Researcher: The target is a CzcE family metal-binding protein from an Oxalobacteraceae bacterium: MAVDKETQALLSSRVKEPFGTTAPEAAAQRTITITPTTKYVNVERWEVVRFLVDGKSFTWNFYTLGTPIFEMAAIAPKDINVGKVVVYVQKPYFDPTLDS

The starting design is an 85-residue minibinder: SRRRLIREAKRTLKEERKEIERHKKLAEEIYGLRRLAYRLSLGNPRKRRMYRRIVERVREIATADPEELEKAKAELRKLIKELKA

Here is the predicted structure of the unmutated complex.
């Protein structure tokens, strides 16, 4: 049984990043500041959040598989030190009044 | 000794898991209270203003630790009682 390179890539692409995808800064719905004392962060599934860390930032779309709990280091750029912050992805909630 | 260090590491990991689970439960309760506030405020502009205060409070505690979450939960429960009145 041989799993060629192309088949392996297809299997990997079916399991997209379980923690979401990168997003442009302009898509951010809010900004959360991460400090050296920050241990936890709560976000919502399908939310686009800009994280501000010691003058640097990155923006993430929490298009996740379910509502995972994971270390922010799994999604942060390598040049941004987020320490051991734990991300809690919460159940999404639709509220049209918050979009305006 | 090496055995003592391994036991201390295992104990630390267990304590971290307990803290994560306590945080998870608290956060789930807080986000549940926000969802309840949304439903209680439908069709009432004054209550929608109260709901928006709750939304802002939940955003303010995005990075809160469990002690701060407990305090916020108590605040939100009080606001829920006002929404029900």

Where do they meet?

Modeller: The binder covers target strands bearing Y40, N42, E44, Y88 and Q90, and reaches the loop around Y93 and D95. Its first two helices and the loop after them supply most contacts. Every structure and binding effect here is a computed prediction, with nothing measured.

Researcher: What happens when the binder gets E28Q and P66R together?

Modeller: Predicted binding is far weaker. Originally E28 grazes target Q90, and P66, in helix 3, rests against target Y40. The mutant cannot be placed reliably, so its contacts are unknown. Losing a rigid proline might unsettle the helix's start, but either swap could be responsible.

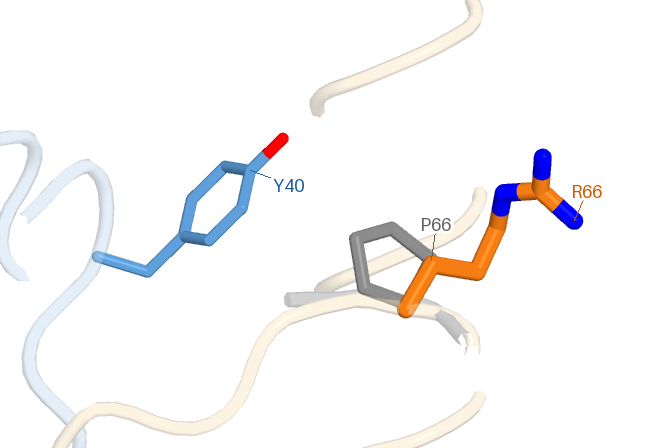
Binder swap P66R beside target Y40, with the old side chain gray, the new one orange and target residues blue. Here and below, any dashes link polar atoms that lie close in one sampled model; the discussion ignores those that don't recur across predictions.

Researcher: And K24R with R48H?

Modeller: That pair gives weaker predicted binding. At helix 1 position 24, arginine lies against target I69 and Y88 just as lysine does. In helix 2, R48 has a salt bridge to target D95 and a hydrogen bond to target T97, whereas the shorter, mostly neutral histidine only brushes T97. The lost charge pair is the likelier cause.

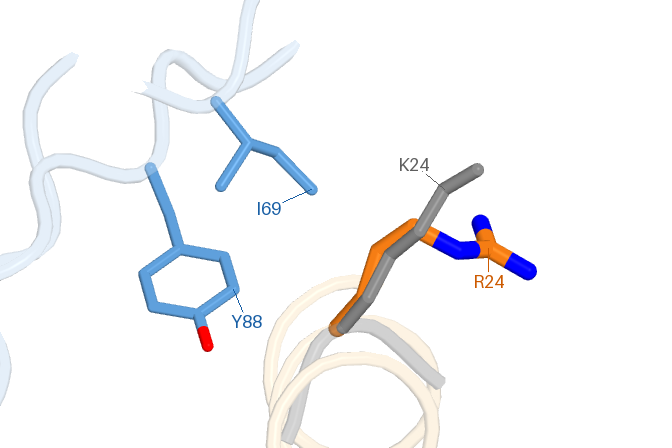
Binder swap K24R with target I69 and Y88.

Researcher: What does Y38H do?

Modeller: Predicted binding is essentially unchanged, so the starting design remains the current lead. Both rings sit against target Y93 and D95, suggesting that a smaller aromatic suffices at this helix 1 position.

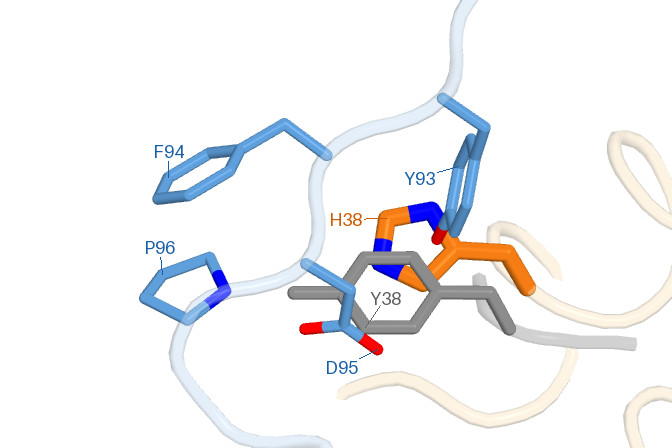
Binder swap Y38H with target Y93, F94, D95 and P96.

Researcher: How about Y38Q with A62Q?

Modeller: The mutant is predicted to bind more weakly. Q38 hydrogen-bonds to target D95 but gives up tyrosine's contact with target Y93. In the binder's loop, Q62 keeps the backbone pairing with target N42, touches target I32 and hydrogen-bonds to target R30. Elsewhere, new contacts form with target Y93 and N42, while binder I20 loses a hydrogen bond to target Y88 and binder T63 leaves target V41. The added bonds apparently don't offset the losses, though I can't separate the swaps.

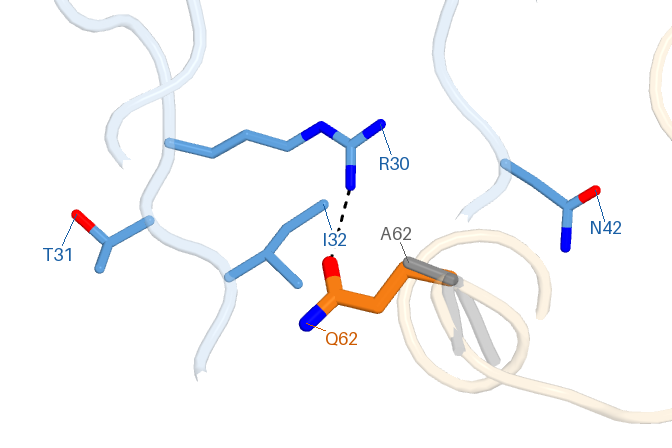
Binder swap A62Q with target R30, T31, I32 and N42.

Researcher: What about E19Q alone?

Modeller: Predicted binding is stronger, and this mutant becomes the current lead. E19, in helix 1, lies against target Y40 and hydrogen-bonds to it, while glutamine hardly reaches it. The contacts don't explain the gain. Possibly a partly buried charge costs more than its hydrogen bond returns.

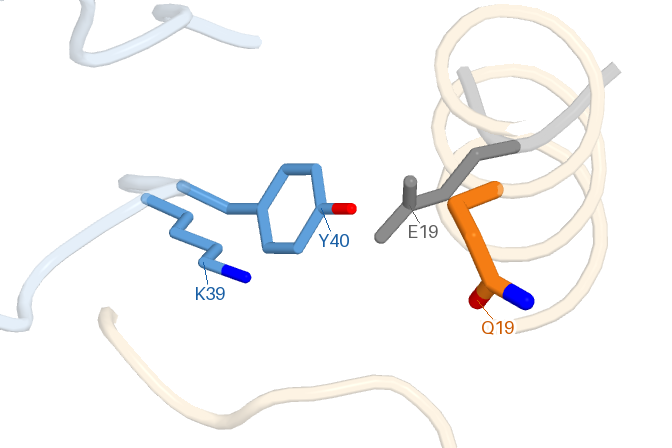
Binder swap E19Q near target K39 and Y40.

Researcher: How does A27F fare on that lead?

Modeller: It makes predicted binding much weaker. Alanine, in helix 1, only skims target N42 and Q90, and phenylalanine presses against both. Despite that fuller contact, the rigid ring may be too bulky for the space between helix and strands.

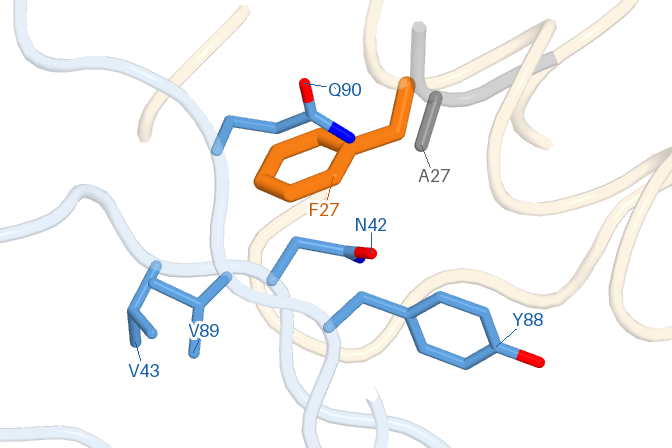
Binder swap A27F with target N42, V43, Y88, V89 and Q90.

Researcher: And I20P?

Modeller: The prediction is for far weaker binding. I20 lies against target Y88 and hydrogen-bonds to it through the backbone, whereas proline just grazes target I69 and Y88. The binder shifts, bringing its A27 against target Q90, but its Y31 leaves target N42 and its T63 leaves target V41. Proline lacks the amide hydrogen a helix needs, so it probably distorts helix 1.

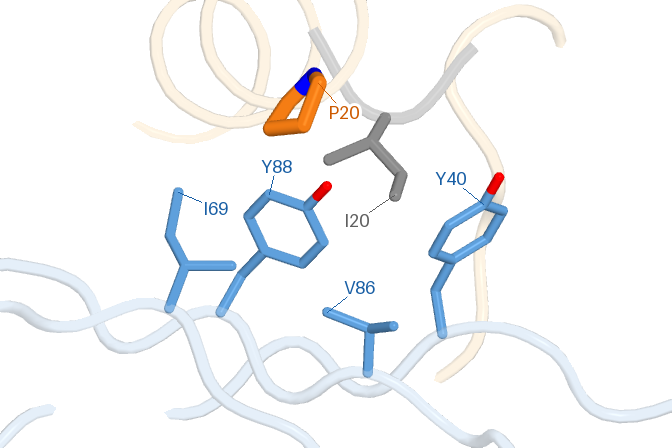
Binder swap I20P with target Y40, I69, V86 and Y88.

Researcher: What comes of Y38W with R39I?

Modeller: Predicted binding weakens sharply. Y38 touches target Y93 in the current lead, but tryptophan finds no lasting contact, and position 39 has none before or after. The binder also loses its I20 hydrogen bond to target Y88 and its T63 contact with target V41. Tryptophan may be too large, or the branched isoleucine may suit the helix poorly.

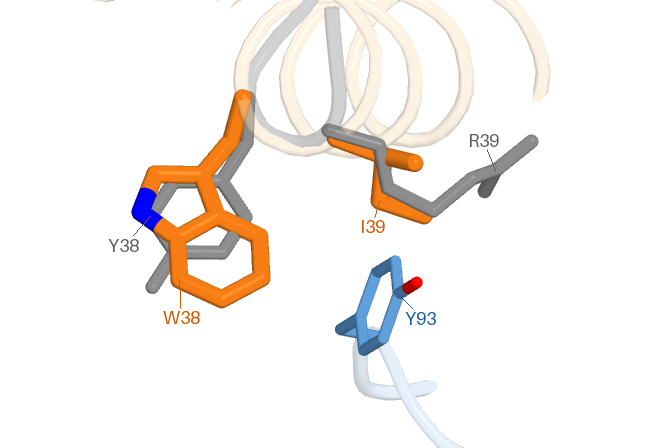
Binder swaps Y38W and R39I near target Y93, with the old binder laid onto the new pose.

Researcher: What if K24R comes by itself?

Modeller: Predicted binding holds about level, and the swap isn't kept. Both long, positive side chains lie along target I69 and Y88, although binder R35 loses touch with target Y93. This points to R48H as the liability in the earlier pair, with the caution that the lead has since changed.

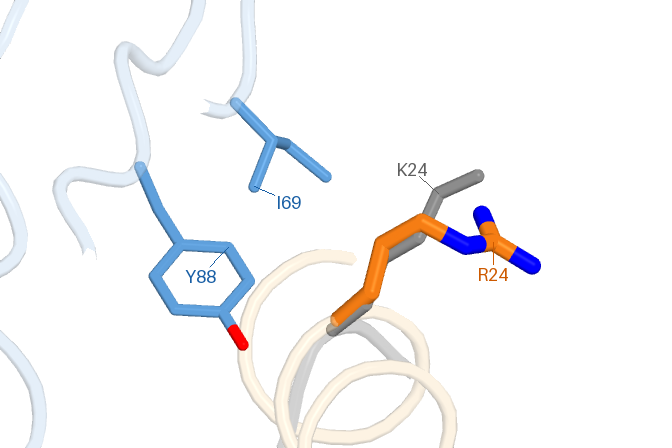
Binder swap K24R beside target I69 and Y88.

Researcher: What does I20E give?

Modeller: Stronger predicted binding, so it joins E19Q in the current lead. Glutamate gives up isoleucine's packing and backbone hydrogen bond with target Y88, and only brushes target Y40 and Y88. Further along helix 1, binder R35 gains contact with target K91. That hardly explains the gain, but it suggests proline's problem is helix geometry more than the lost Y88 contacts.

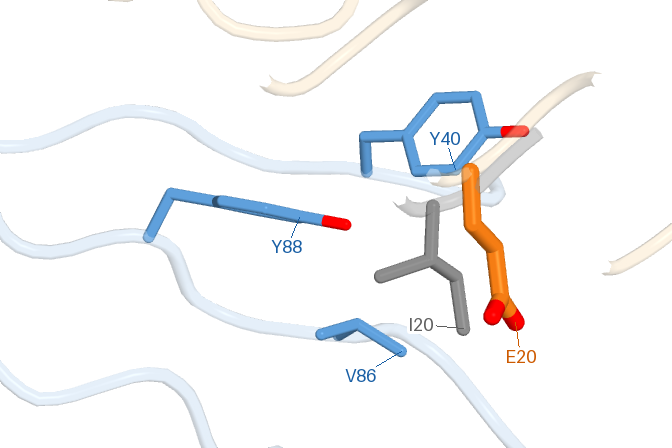
Binder swap I20E with target Y40, V86 and Y88.

Researcher: And the charge reversal R52E?

Modeller: It makes little difference to predicted binding, and the current lead stays. Neither side chain at this helix 2 position holds a contact with the target, which probably explains the tolerance.

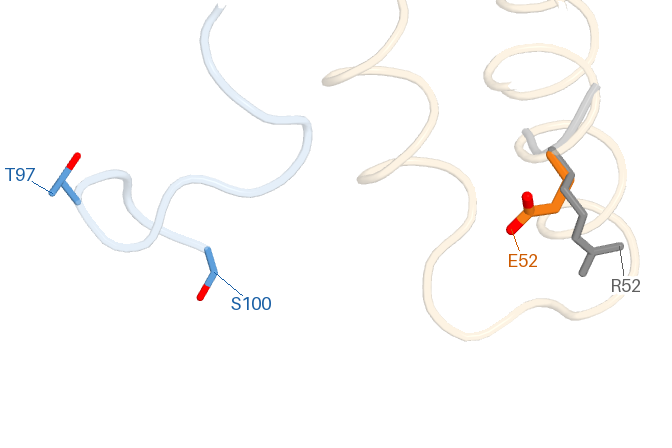
Binder swap R52E with target T97 and S100.

Researcher: How does A27K turn out?

Modeller: Far weaker, by the prediction. Alanine sits lightly by target N42 and Q90, but the lysine mutant has no trustworthy placement. A plausible reason is that it would bury a positive charge with no acidic partner.

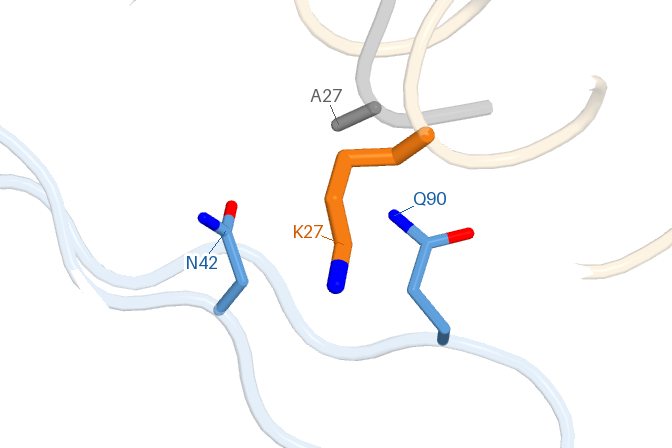
Binder swap A27K near target N42 and Q90.

Researcher: What about A27L with K71E?

Modeller: Together they strengthen predicted binding, and both enter the current lead. Where alanine makes only glancing contact, leucine nestles against target N42, Y88 and Q90. Position 71, in helix 3, has no stable target contact either way.

The binder also shifts. Its R35 now lies against target F94 and hydrogen-bonds to that backbone, and its I61 backbone bonds to target N42. Meanwhile its K24 leaves target I69 and Y88, and its Y31 leaves N42. Leucine, uncharged and more adaptable than phenylalanine, looks the likelier contributor, but this pair alone can't establish that.

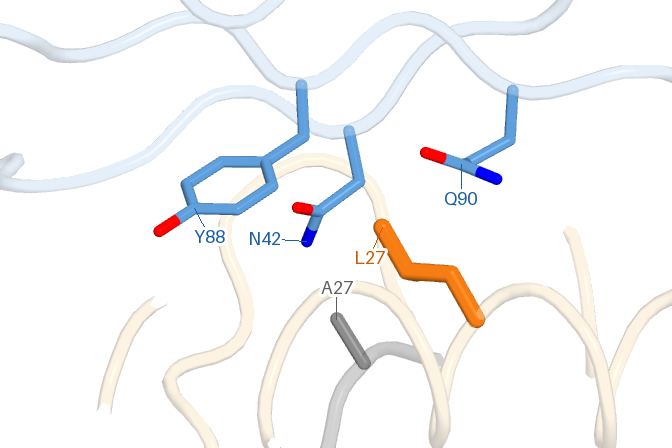
Binder swap A27L with target N42, Y88 and Q90.

Researcher: What follows from I61A with A64N?

Modeller: Much weaker predicted binding. In the current lead, I61 at the end of helix 2 and A64 in the following loop both hydrogen-bond to target N42 through their backbones. The mutant's position is too uncertain to read contacts from. Either side chain may help shape the loop that presents those backbone groups.

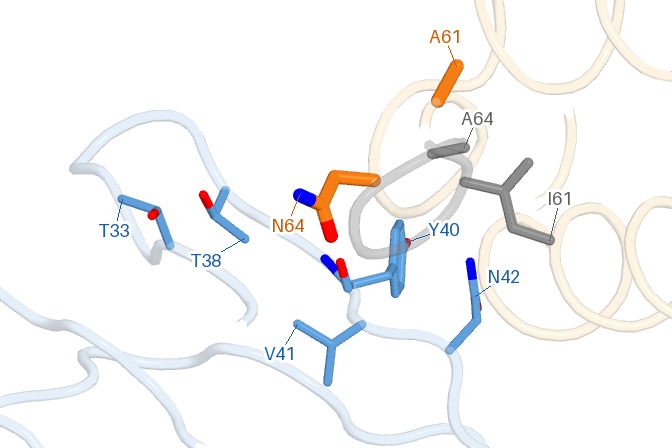
Binder swaps I61A and A64N with target T33, T38, Y40, V41 and N42.

Researcher: And T63D, in the same loop?

Modeller: Binding is predicted to be far weaker. Threonine rests on target T38, while no dependable arrangement emerges with aspartate. Replacing a partly nonpolar side chain with a charge may be costly so close to the target's strand, or may reshape the loop.

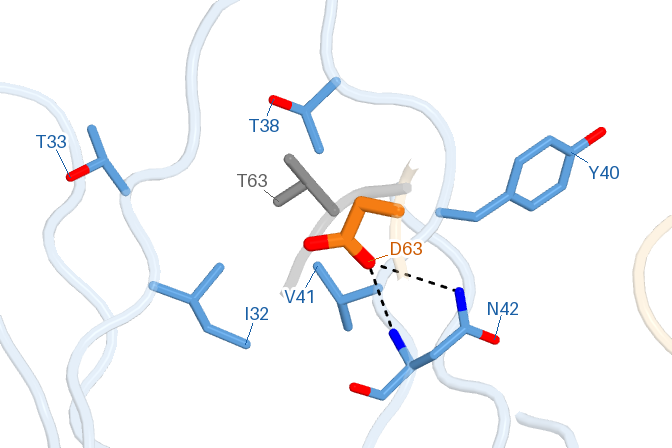
Binder swap T63D with target I32, T33, T38, Y40, V41 and N42.

Researcher: What is the effect of L69F?

Modeller: Predicted binding is weaker. Leucine, in helix 3, scarcely meets target N42, and phenylalanine leans on it. Binder E20 gains contact with target I69, but binder R35 loses both its packing and its hydrogen bond with target F94. The larger ring may nudge the binder away from that loop.

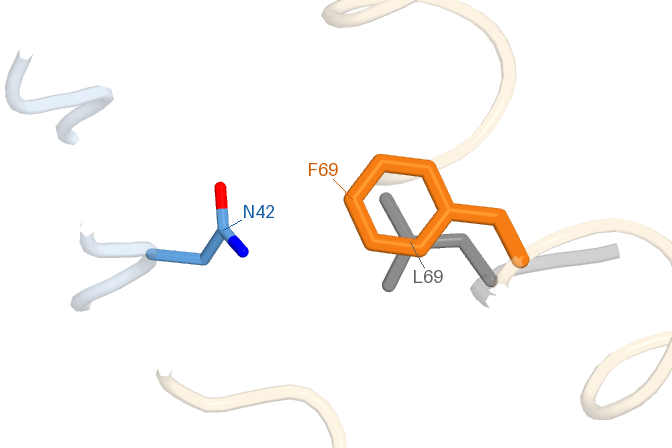
Binder swap L69F beside target N42.

Researcher: What does L27A do, with E71 still in place?

Modeller: It leaves predicted binding far weaker. Leucine touches target N42, Y88 and Q90, while alanine keeps only Q90. The binder shifts, its K24 returns to target I69 and Y88, and its R35 lets go of target F94. This isolates leucine's contribution, and suggests that filling this space also positions the helix against the target's loop.

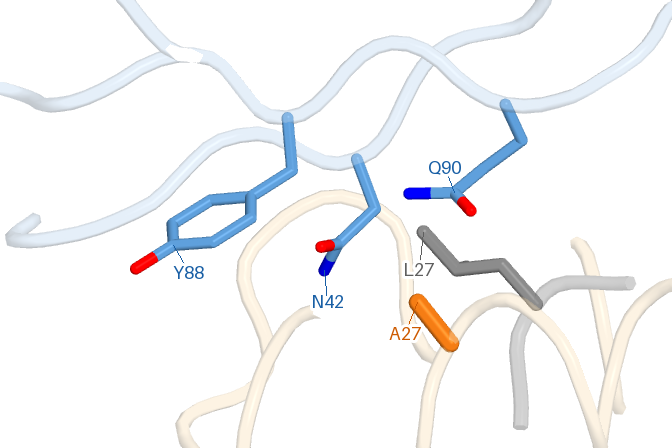
Binder swap L27A with target N42, Y88 and Q90.

Researcher: Which design is best overall?

Modeller: The one carrying E19Q, I20E, A27L and K71E. Its interface is confidently modelled, and its predicted binding is far stronger than the starting design's. Its sequence is: SRRRLIREAKRTLKEERKQEERHKKLLEEIYGLRRLAYRLSLGNPRKRRMYRRIVERVREIATADPEELEEAKAELRKLIKELKA

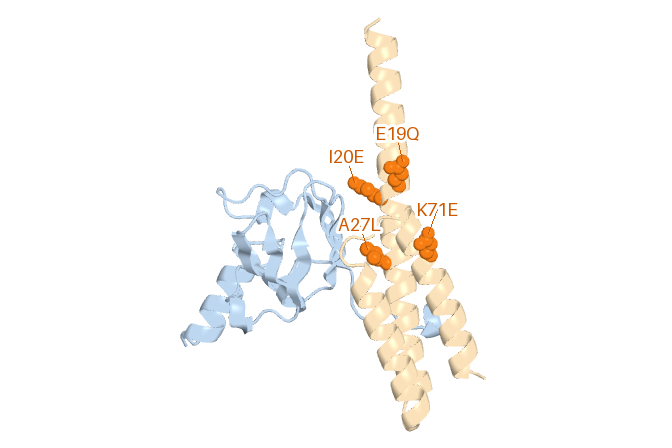
The final complex, with the target pale blue, the binder pale orange and side chains that differ from the start as orange spheres.

Researcher: So what does this target want from a binder?

Modeller: The predictions favor a medium-sized hydrophobic side chain, leucine, at binder position 27, against target N42, Y88 and Q90. Alanine seems too small there, phenylalanine too bulky and lysine too polar. Around it, binder H23 meets target Y40 and Y88 and hydrogen-bonds to N42, while binder Y31 covers target E44 and Q90. Two binder arginines extend the interface, R34 pairing with target E44 and R35 bonding to the target's F94 backbone. Of these supporting residues, none is tested by a swap.

They also favor preserving the binder's stretch from I61 to A64, whose backbone hydrogen-bonds to target N42, with threonine at 63 against target T38. Glutamine at binder position 19 and glutamate at 20 are preferred, for unclear reasons, and positions 24, 38 and 52 tolerate arginine, histidine and glutamate respectively. The swaps to avoid are proline at 20, aspartate at 63 and phenylalanine at 27 or 69, where added contact comes with weaker predicted binding.